Biochemist: The target is a helix-turn-helix domain-containing protein from Clostridium, possibly just one domain of it.

Target sequence: MYEIELKLKEKRTLAKISQANLAKKCNMTQSYISRIERQLKTPTLKSLENLSNALNIHPCDLLKINKIL

Starting nanobody: EVQLVESGGGLVQAGGSLRLSCAASGSNLSNSIMGWYRQAPGKQRVVVASIISGGTAEYSNSVKGRFTISRDNAKNTVYLQMNSLKPEDTAVYYCWLKRILVRRYWGQGTQVTVSS

Structure prediction before any mutation:
């Protein structure tokens, strides 16, 4: 059984961009960025596409896949 | 927000059976993975079983063939049928729920004690 984690906080921090500036680049709210970084809300695939492009990384780099069994 | 309530724990003799239940309540429960962890005295929590909304289940090797996880999506409830219980199955059993890219939720646990 697999689960998928979001690595957005790690990748954003490495790029040295604030939540507010990333939200602005992606036409999102800072509140939305904060909630998905805190794993309180499931981002859409469109959101993941926009975030990866804004960070200049592959979309798969936003995801960590873990085996739970 | 999600809340999980476990029930069905208790004291049972080795070779016996118990059925655990966990009712989930809250929003956005569809397409979740649900399952059970257990924590034996002095040990860390370990995964016991998991089940997706479509009914595919997985088990740890220590319980495979003895435990059965099942799910009622209409009631948002997961069950653990525990057969052929052994003293080493003694633990606090925790229900958990995970949605994609969202943090895992836990219940408060239910004690299972297997006497020899």
């Amino acid at each position: 059984m697999y689960e998928i984690e979001l690595k957005l906080k790690e990748k954003r921090t490495l790029a040295k961009i604030s939540q507010a500036n990333l939200a602005k680049k992606c036409n999102m709210t800072q509140s939305y960025i904060s909630r998905i970084e805190r794993q309180l809300k499931t981002p859409t695939l469109k959101s993941l596409e926009n975030l990866s492009n804004a960070l200049n990384i592959h979309p798969c780099d936003l995801l960590k896949i873990n085996k739970i069994l | 927000e999600v809340q999980l309530v476990e029930s069905g724990g208790g004291l049972v003799q080795a070779g016996g059976s118990l059925r655990l239940s966990c009712a989930a309540s809250g929003s956005n429960l569809s397409n979740s993975i649900m399952g059970w962890y257990r924590q034996a005295p002095g040990k860390q929590r370990v995964v016991v079983a998991s089940i997706i909304s479509g009914g595919t289940a997985e088990y740890s090797n220590s319980v495979k063939g003895r435990f059965t996880i099942s799910r009622d999506n209409a009631k948002n409830t997961v069950y653990l049928q525990m057969n052929s219980l052994k003293p080493e199955d003694t633990a606090v059993y925790y229900c958990w729920l995970k949605r994609i890219l969202v943090r895992r939720y836990w219940g408060q646990g239910t004690q299972v004690t297997v006497s020899s």

Where is the site?

Structural biologist: It spans the target's first six residues, the Gln39 to Pro43 loop, and Leu63, Ile68 and Leu69 near the C-terminus. Numbering runs sequentially along each chain, with no antibody scheme. Every structure and binding outcome here is predicted, not measured. Each variant edits the reference, our best nanobody so far, and is compared with it.

Biochemist: Do Ile33 to Val in CDR1 and Glu58 to Trp in CDR2 leave binding intact?

Structural biologist: Both original residues touch target Met1; Glu58 also hydrogen-bonds to its backbone and meets Leu69. No, the pair impairs predicted binding. No reliable pose emerges, so contacts can't explain why.

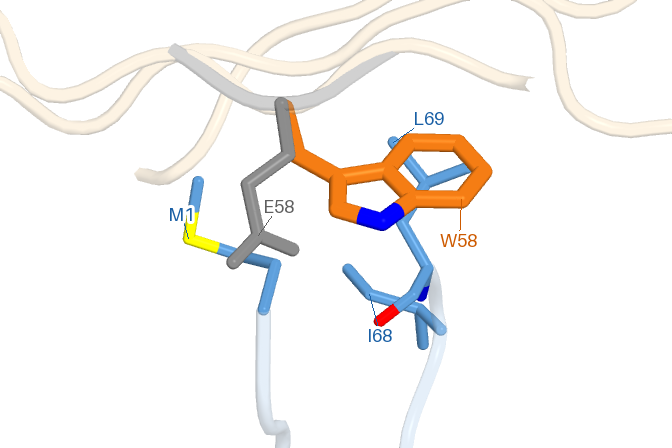
Glu58 to Trp, overlaid on the reference pose, with the old side chain gray, the new one orange, and target Met1, Ile68 and Leu69 blue. Each close-up shows one of several predicted models, with close polar atoms joined by dashes; some don't hold up in repeat predictions, and the text doesn't count them.

Biochemist: Would Ile51 to Phe with Ile100 to Tyr count as affinity-maturing?

Structural biologist: Ile51 in CDR2 grazes target Met1, while Ile100 in CDR3 rests on Ile4 and hydrogen-bonds through its backbone to Thr42. No, predicted affinity erodes. The variant can't be placed confidently, so blaming the larger rings would be a guess.

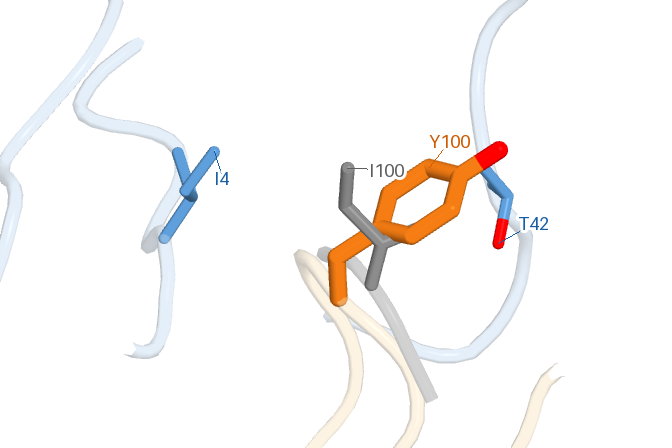
Ile100 to Tyr, overlaid on the reference pose beside target Ile4 and Thr42.

Biochemist: Would skipping Tyr59 to His with Leu101 to Tyr mean missing a better binder?

Structural biologist: Tyr59 in CDR2 brushes target Leu69, and Leu101 in CDR3 sits among Ile4, Glu5, Leu6, Pro43 and Leu63. No, predicted binding declines. The pose is uncertain, though a tyrosine hydroxyl might suit that largely nonpolar patch poorly.

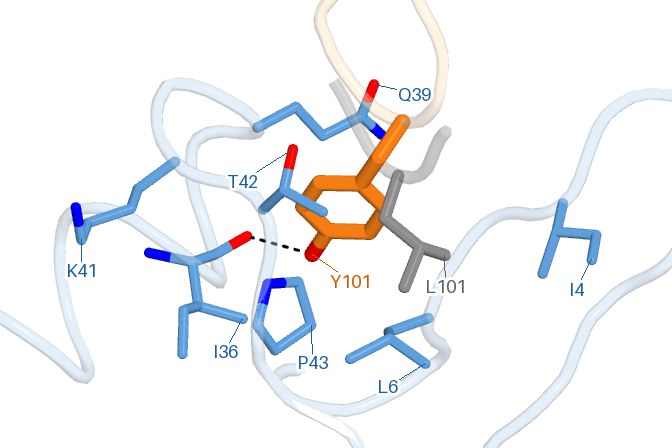
Leu101 to Tyr, with target Ile4, Leu6, Thr42 and Pro43.

Biochemist: Does binding survive Ile33 to Trp with Val102 to Trp?

Structural biologist: Ile33 touches target Met1, and Val102 in CDR3 lies against Leu40, Lys41 and Thr42. Modelled binding is impaired. Two tryptophans may be too bulky, but there is no trustworthy pose to confirm that.

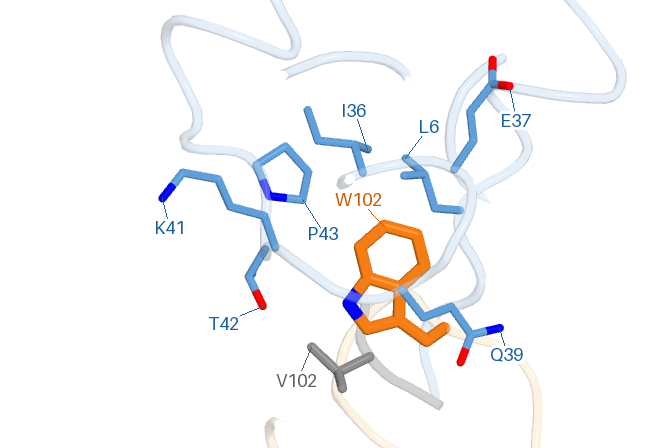
Val102 to Trp, with target Gln39, Lys41, Thr42 and Pro43.

Biochemist: Would Leu101 to Phe with Val102 to Ile mature affinity?

Structural biologist: Leu101 occupies the patch around target Ile4, and Val102 leans on Leu40 through Thr42. Yes, predicted affinity rises greatly, and this becomes the reference. Phe101 keeps leucine's contacts, adds target Thr42 and Leu48, and forms a backbone-to-backbone hydrogen bond with Ile4. Ile102 retains Leu40 and Lys41, while binder Ile33 and Val47 gain target Ile68. The ring plausibly fills the nonpolar patch better, though the two edits share the credit.

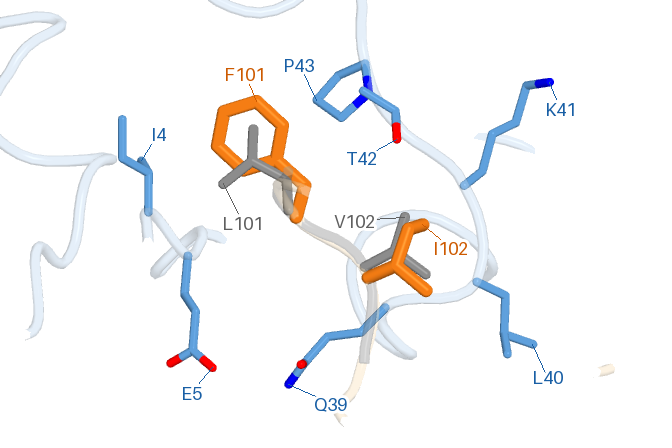
Leu101 to Phe and Val102 to Ile, with target Ile4, Glu5 and Gln39 through Pro43.

Biochemist: If I drop Ile33 to Met with Tyr59 to Glu from the panel, do I miss a better binder?

Structural biologist: Ile33 now touches target Met1 and Ile68, and Tyr59 skims Leu69. Yes, it is predicted to bind better, so both edits carry forward. Met33 keeps only Met1, and Glu59 still skims Leu69. Binder Val47 loses target Ile68, Glu58 stops packing against Met1, and Phe101 loses its hydrogen bond. These contacts don't explain the gain.

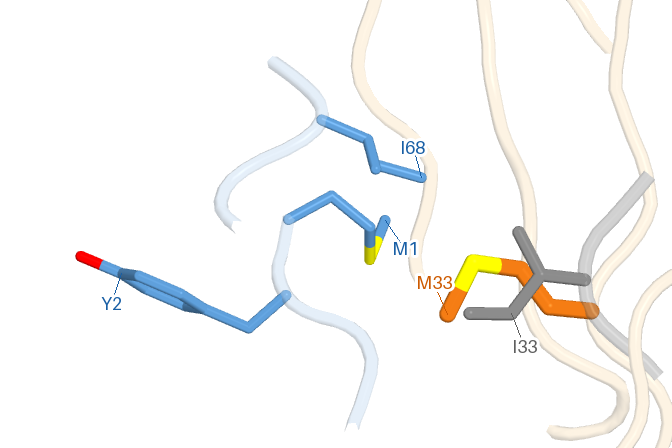
Ile33 to Met, with target Met1, Tyr2 and Ile68.

Biochemist: Do Ser50 to Gly and Ile100 to His leave binding intact?

Structural biologist: Ser50 in CDR2 sits against target Met1; Ile100 touches Ile4 and bonds to Thr42. No, predicted binding falls sharply. Gly50 only grazes Met1 and Leu69, His100 keeps the Thr42 bond without the Ile4 packing, and binder Phe101 loses target Leu63. Removing serine's side chain may take support from Met1 or loosen CDR2.

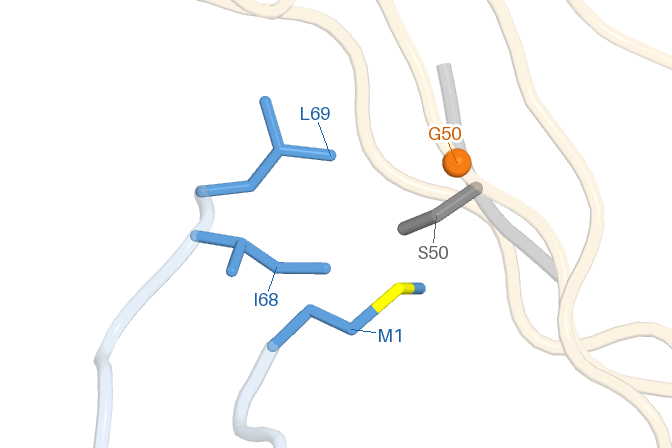
Ser50 to Gly, with target Met1, Ile68 and Leu69.

Biochemist: Is Ile100 to His with Arg103 to Lys affinity-maturing?

Structural biologist: Ile100 has those same contacts, and Arg103 in CDR3 bonds backbone to backbone with target Gln39. No, predicted affinity stays about flat, and the reference stands. Lys103 keeps that bond, which needs no particular side chain. His100 touches target Glu3 and Ile4 and bonds to Ile4's backbone. Binder Met33 and Lys98 also reach Glu3, and Glu58 packs against Met1 again. Histidine can evidently be tolerated, which casts suspicion on Gly50 in the previous variant.

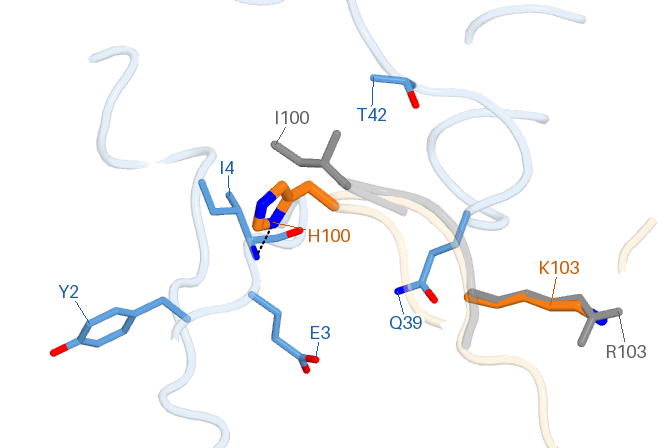
Ile100 to His and Arg103 to Lys, with target Glu3, Ile4, Gln39 and Thr42.

Biochemist: Would omitting Glu58 to Tyr with Glu59 to Val cost me a better binder?

Structural biologist: Glu58 bonds to target Met1's backbone and touches Leu69, which Glu59 just brushes. No, predicted binding declines steeply. Tyr58 lies against Met1 and Leu69 without the hydrogen bond, Val59 stays peripheral, and binder Met33 gains target Glu3. Packing may be a poor substitute for a carboxylate that accepts a hydrogen bond at the start of the target chain.

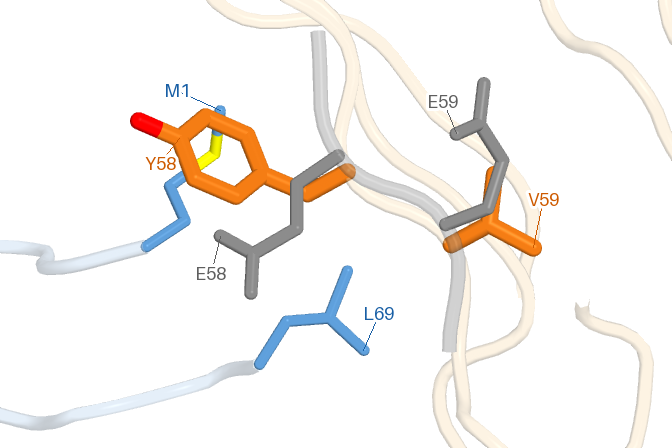
Glu58 to Tyr and Glu59 to Val, with target Met1 and Leu69.

Biochemist: Does binding hold with Phe101 to Leu and Ile102 to Leu?

Structural biologist: Phe101 covers the patch around target Ile4, out to Leu48 and Leu63; Ile102 touches Leu40 and Lys41. No, computed binding is much weaker. Leu101 reaches neither Leu48 nor Leu63, and binder Ile100 loses Ile4, although Leu102 adds target Thr42 and Met33 adds Ile68. Leucine probably underfills the space the ring occupies.

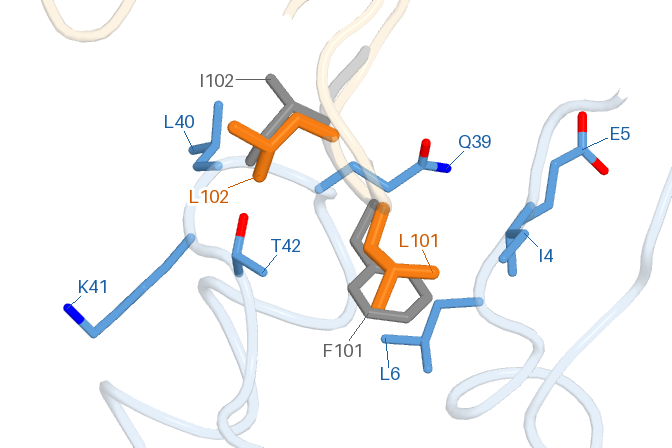
Phe101 to Leu and Ile102 to Leu, with target Ile4 through Leu6 and Gln39 through Thr42.

Biochemist: Would Glu58 to Ile with Ile102 to His be considered affinity-maturing?

Structural biologist: Glu58 holds target Met1's backbone and touches Leu69, while Ile102 rests on Leu40 and Lys41. No, predicted affinity erodes badly. Ile58 touches Met1 and Leu69 but lacks the bond. His102 shifts to target Gln39 and Thr42, hydrogen-bonding to the latter. Binder Met33 gains target Ile68, but Arg103 loses its bond to Gln39. Either lost bond could matter, as could the altered loop packing.

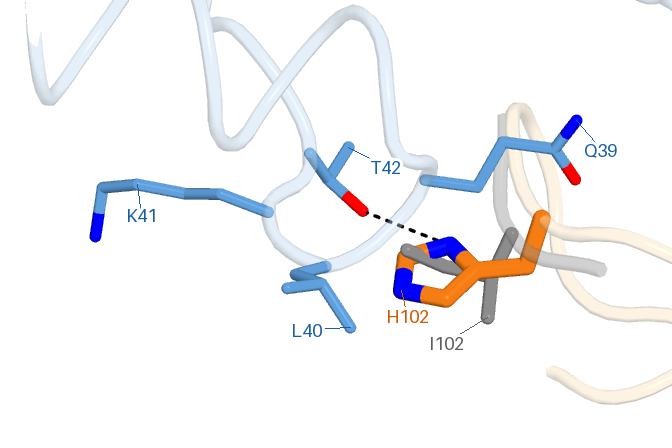
Ile102 to His, with target Gln39 through Thr42.

Biochemist: Suppose I leave out Glu59 to Tyr with Ile102 to Val. Am I missing a better binder?

Structural biologist: Glu59 hardly meets target Leu69, and Ile102 contacts Leu40 and Lys41. No, binding is expected to decline. Tyr59 remains marginal, and Val102 trades Leu40 for Thr42, while binder Met33 and Glu58 gain packing against target Glu3 and Met1, respectively. Isoleucine's extra carbon may fit the loop better, but either reversion could be responsible.

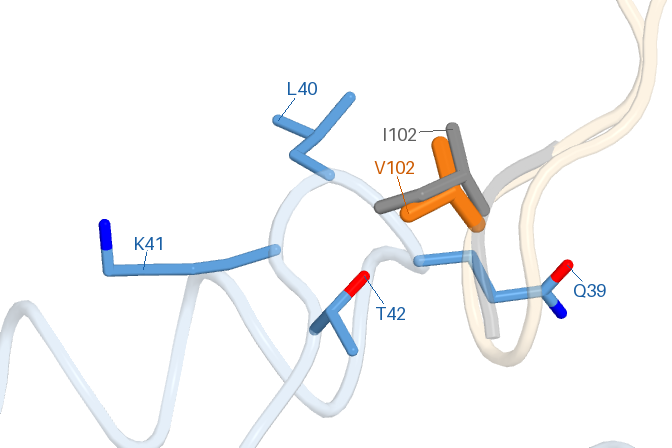
Ile102 to Val, with target Gln39 through Thr42.

Biochemist: Do Met33 to Ile and Glu58 to Gly leave binding intact?

Structural biologist: Met33 touches target Met1; Glu58 bonds to its backbone and meets Leu69. No, they impair predicted binding. Ile33 adds target Ile68 and binder Phe101 regains its Ile4 bond, but Gly58 merely grazes Leu69. Losing the Met1 bond is again a plausible cause.

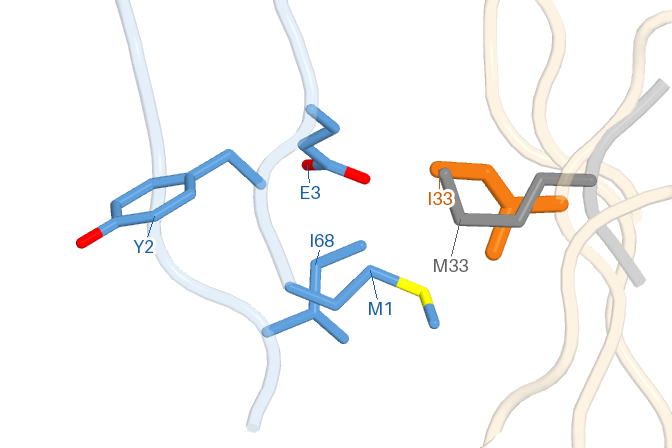
Met33 to Ile, with target Met1, Tyr2, Glu3 and Ile68.

Biochemist: Does Ile52 to Asn with Ile100 to His mature affinity?

Structural biologist: Ile52 in CDR2 rests on target Met1; Ile100 touches Ile4 and bonds to Thr42. Yes, predicted affinity improves, making this the reference. Asn52 still meets Met1, while His100 lies against Glu3 and Ile4 and bonds to Ile4's backbone. Binder Met33 gains target Glu3 and Ile68, and Glu58 resumes packing against Met1. Histidine's ring can both pack and hydrogen-bond, which may suit this strand. Yet the same histidine contacts bring no gain alongside Lys103, so Asn52 or the combination may matter.

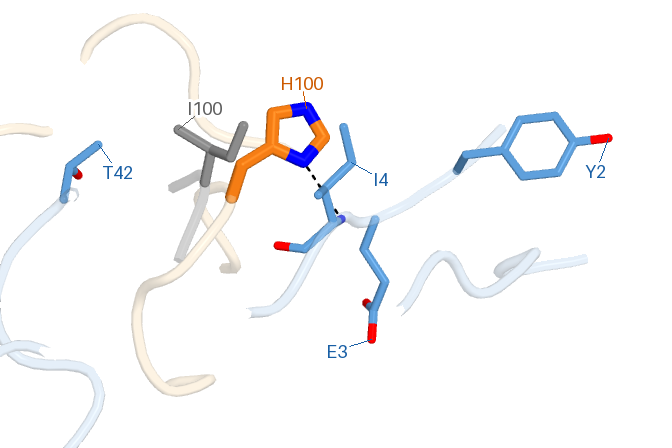
Ile100 to His, with target Tyr2, Glu3, Ile4 and Thr42.

Biochemist: Would dropping Glu59 to Ser with Phe101 to Leu mean missing a better binder?

Structural biologist: Glu59 brushes target Leu69. Phe101 here bonds to Ile4's backbone and touches Ile4 through Leu6, Thr42, Pro43 and Leu63. No, predicted binding declines drastically. There is no dependable pose, but this echoes the earlier variant that removes the ring.

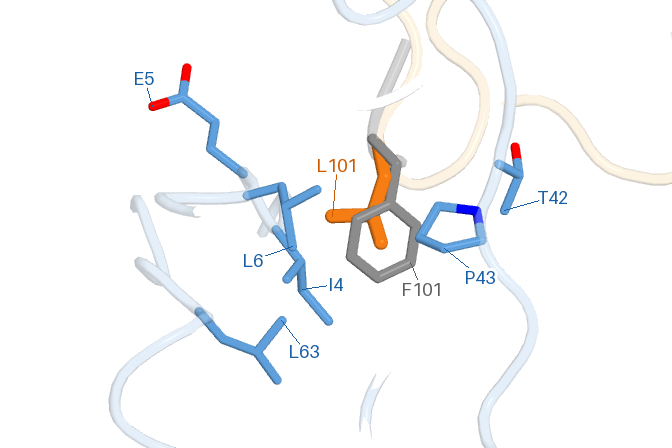
Phe101 to Leu, with target Ile4 through Leu6, Thr42, Pro43 and Leu63.

Biochemist: Is binding preserved with Met33 to Ile and His100 to Met?

Structural biologist: Met33 touches target Met1, Glu3 and Ile68; His100 touches Glu3 and Ile4, bonding to the latter. No, modelled binding weakens. Both new residues lose Glu3, and Met100 trades the Ile4 bond for one from its own backbone to Thr42. A looser hold on the target's first strand may be the reason.

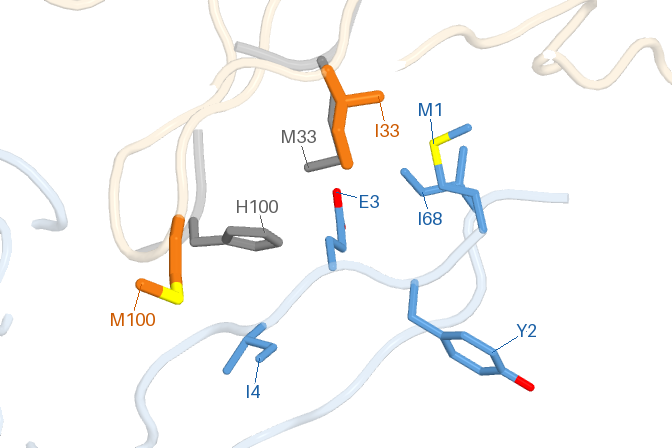
Met33 to Ile and His100 to Met, with target Met1 through Ile4 and Ile68.

Biochemist: Which design comes out best overall?

Structural biologist: The one carrying Met33, Asn52, Glu59, His100, Phe101 and Ile102. It is predicted to bind far better than the start, with a confidently modelled interface.

Final sequence: EVQLVESGGGLVQAGGSLRLSCAASGSNLSNSMMGWYRQAPGKQRVVVASINSGGTAEESNSVKGRFTISRDNAKNTVYLQMNSLKPEDTAVYYCWLKRHFIRRYWGQGTQVTVSS

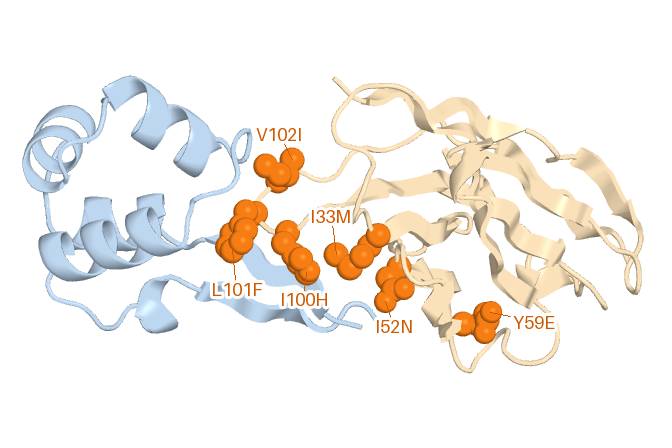
The final complex, with the target pale blue, the binder pale orange, and side chains that differ from the start as orange spheres.

Biochemist: So what does this target want from a binder?

Structural biologist: The predictions favor a CDR3 that bridges the target's first strand and its Gln39 to Pro43 loop. That means a nonpolar aromatic ring at 101, isoleucine at 102 against target Leu40 and Lys41, and histidine at 100, at least when paired with Asn52. Binder Arg103 contributes a backbone bond, while Lys98 touches target Glu3 and Arg104 forms a salt bridge with it.

Around target Met1, they favor binder Glu58 for its hydrogen bond, supported by Ser50, Asn52 and a flexible Met33. Binder Trp96 and Val47 supply nonpolar contacts to target Ile68 and Leu69.

They disfavor replacing Glu58, glycine at 50, leucine or tyrosine at 101, and tryptophan or histidine at 102. Since every variant pairs two edits, each single-position preference remains an inference.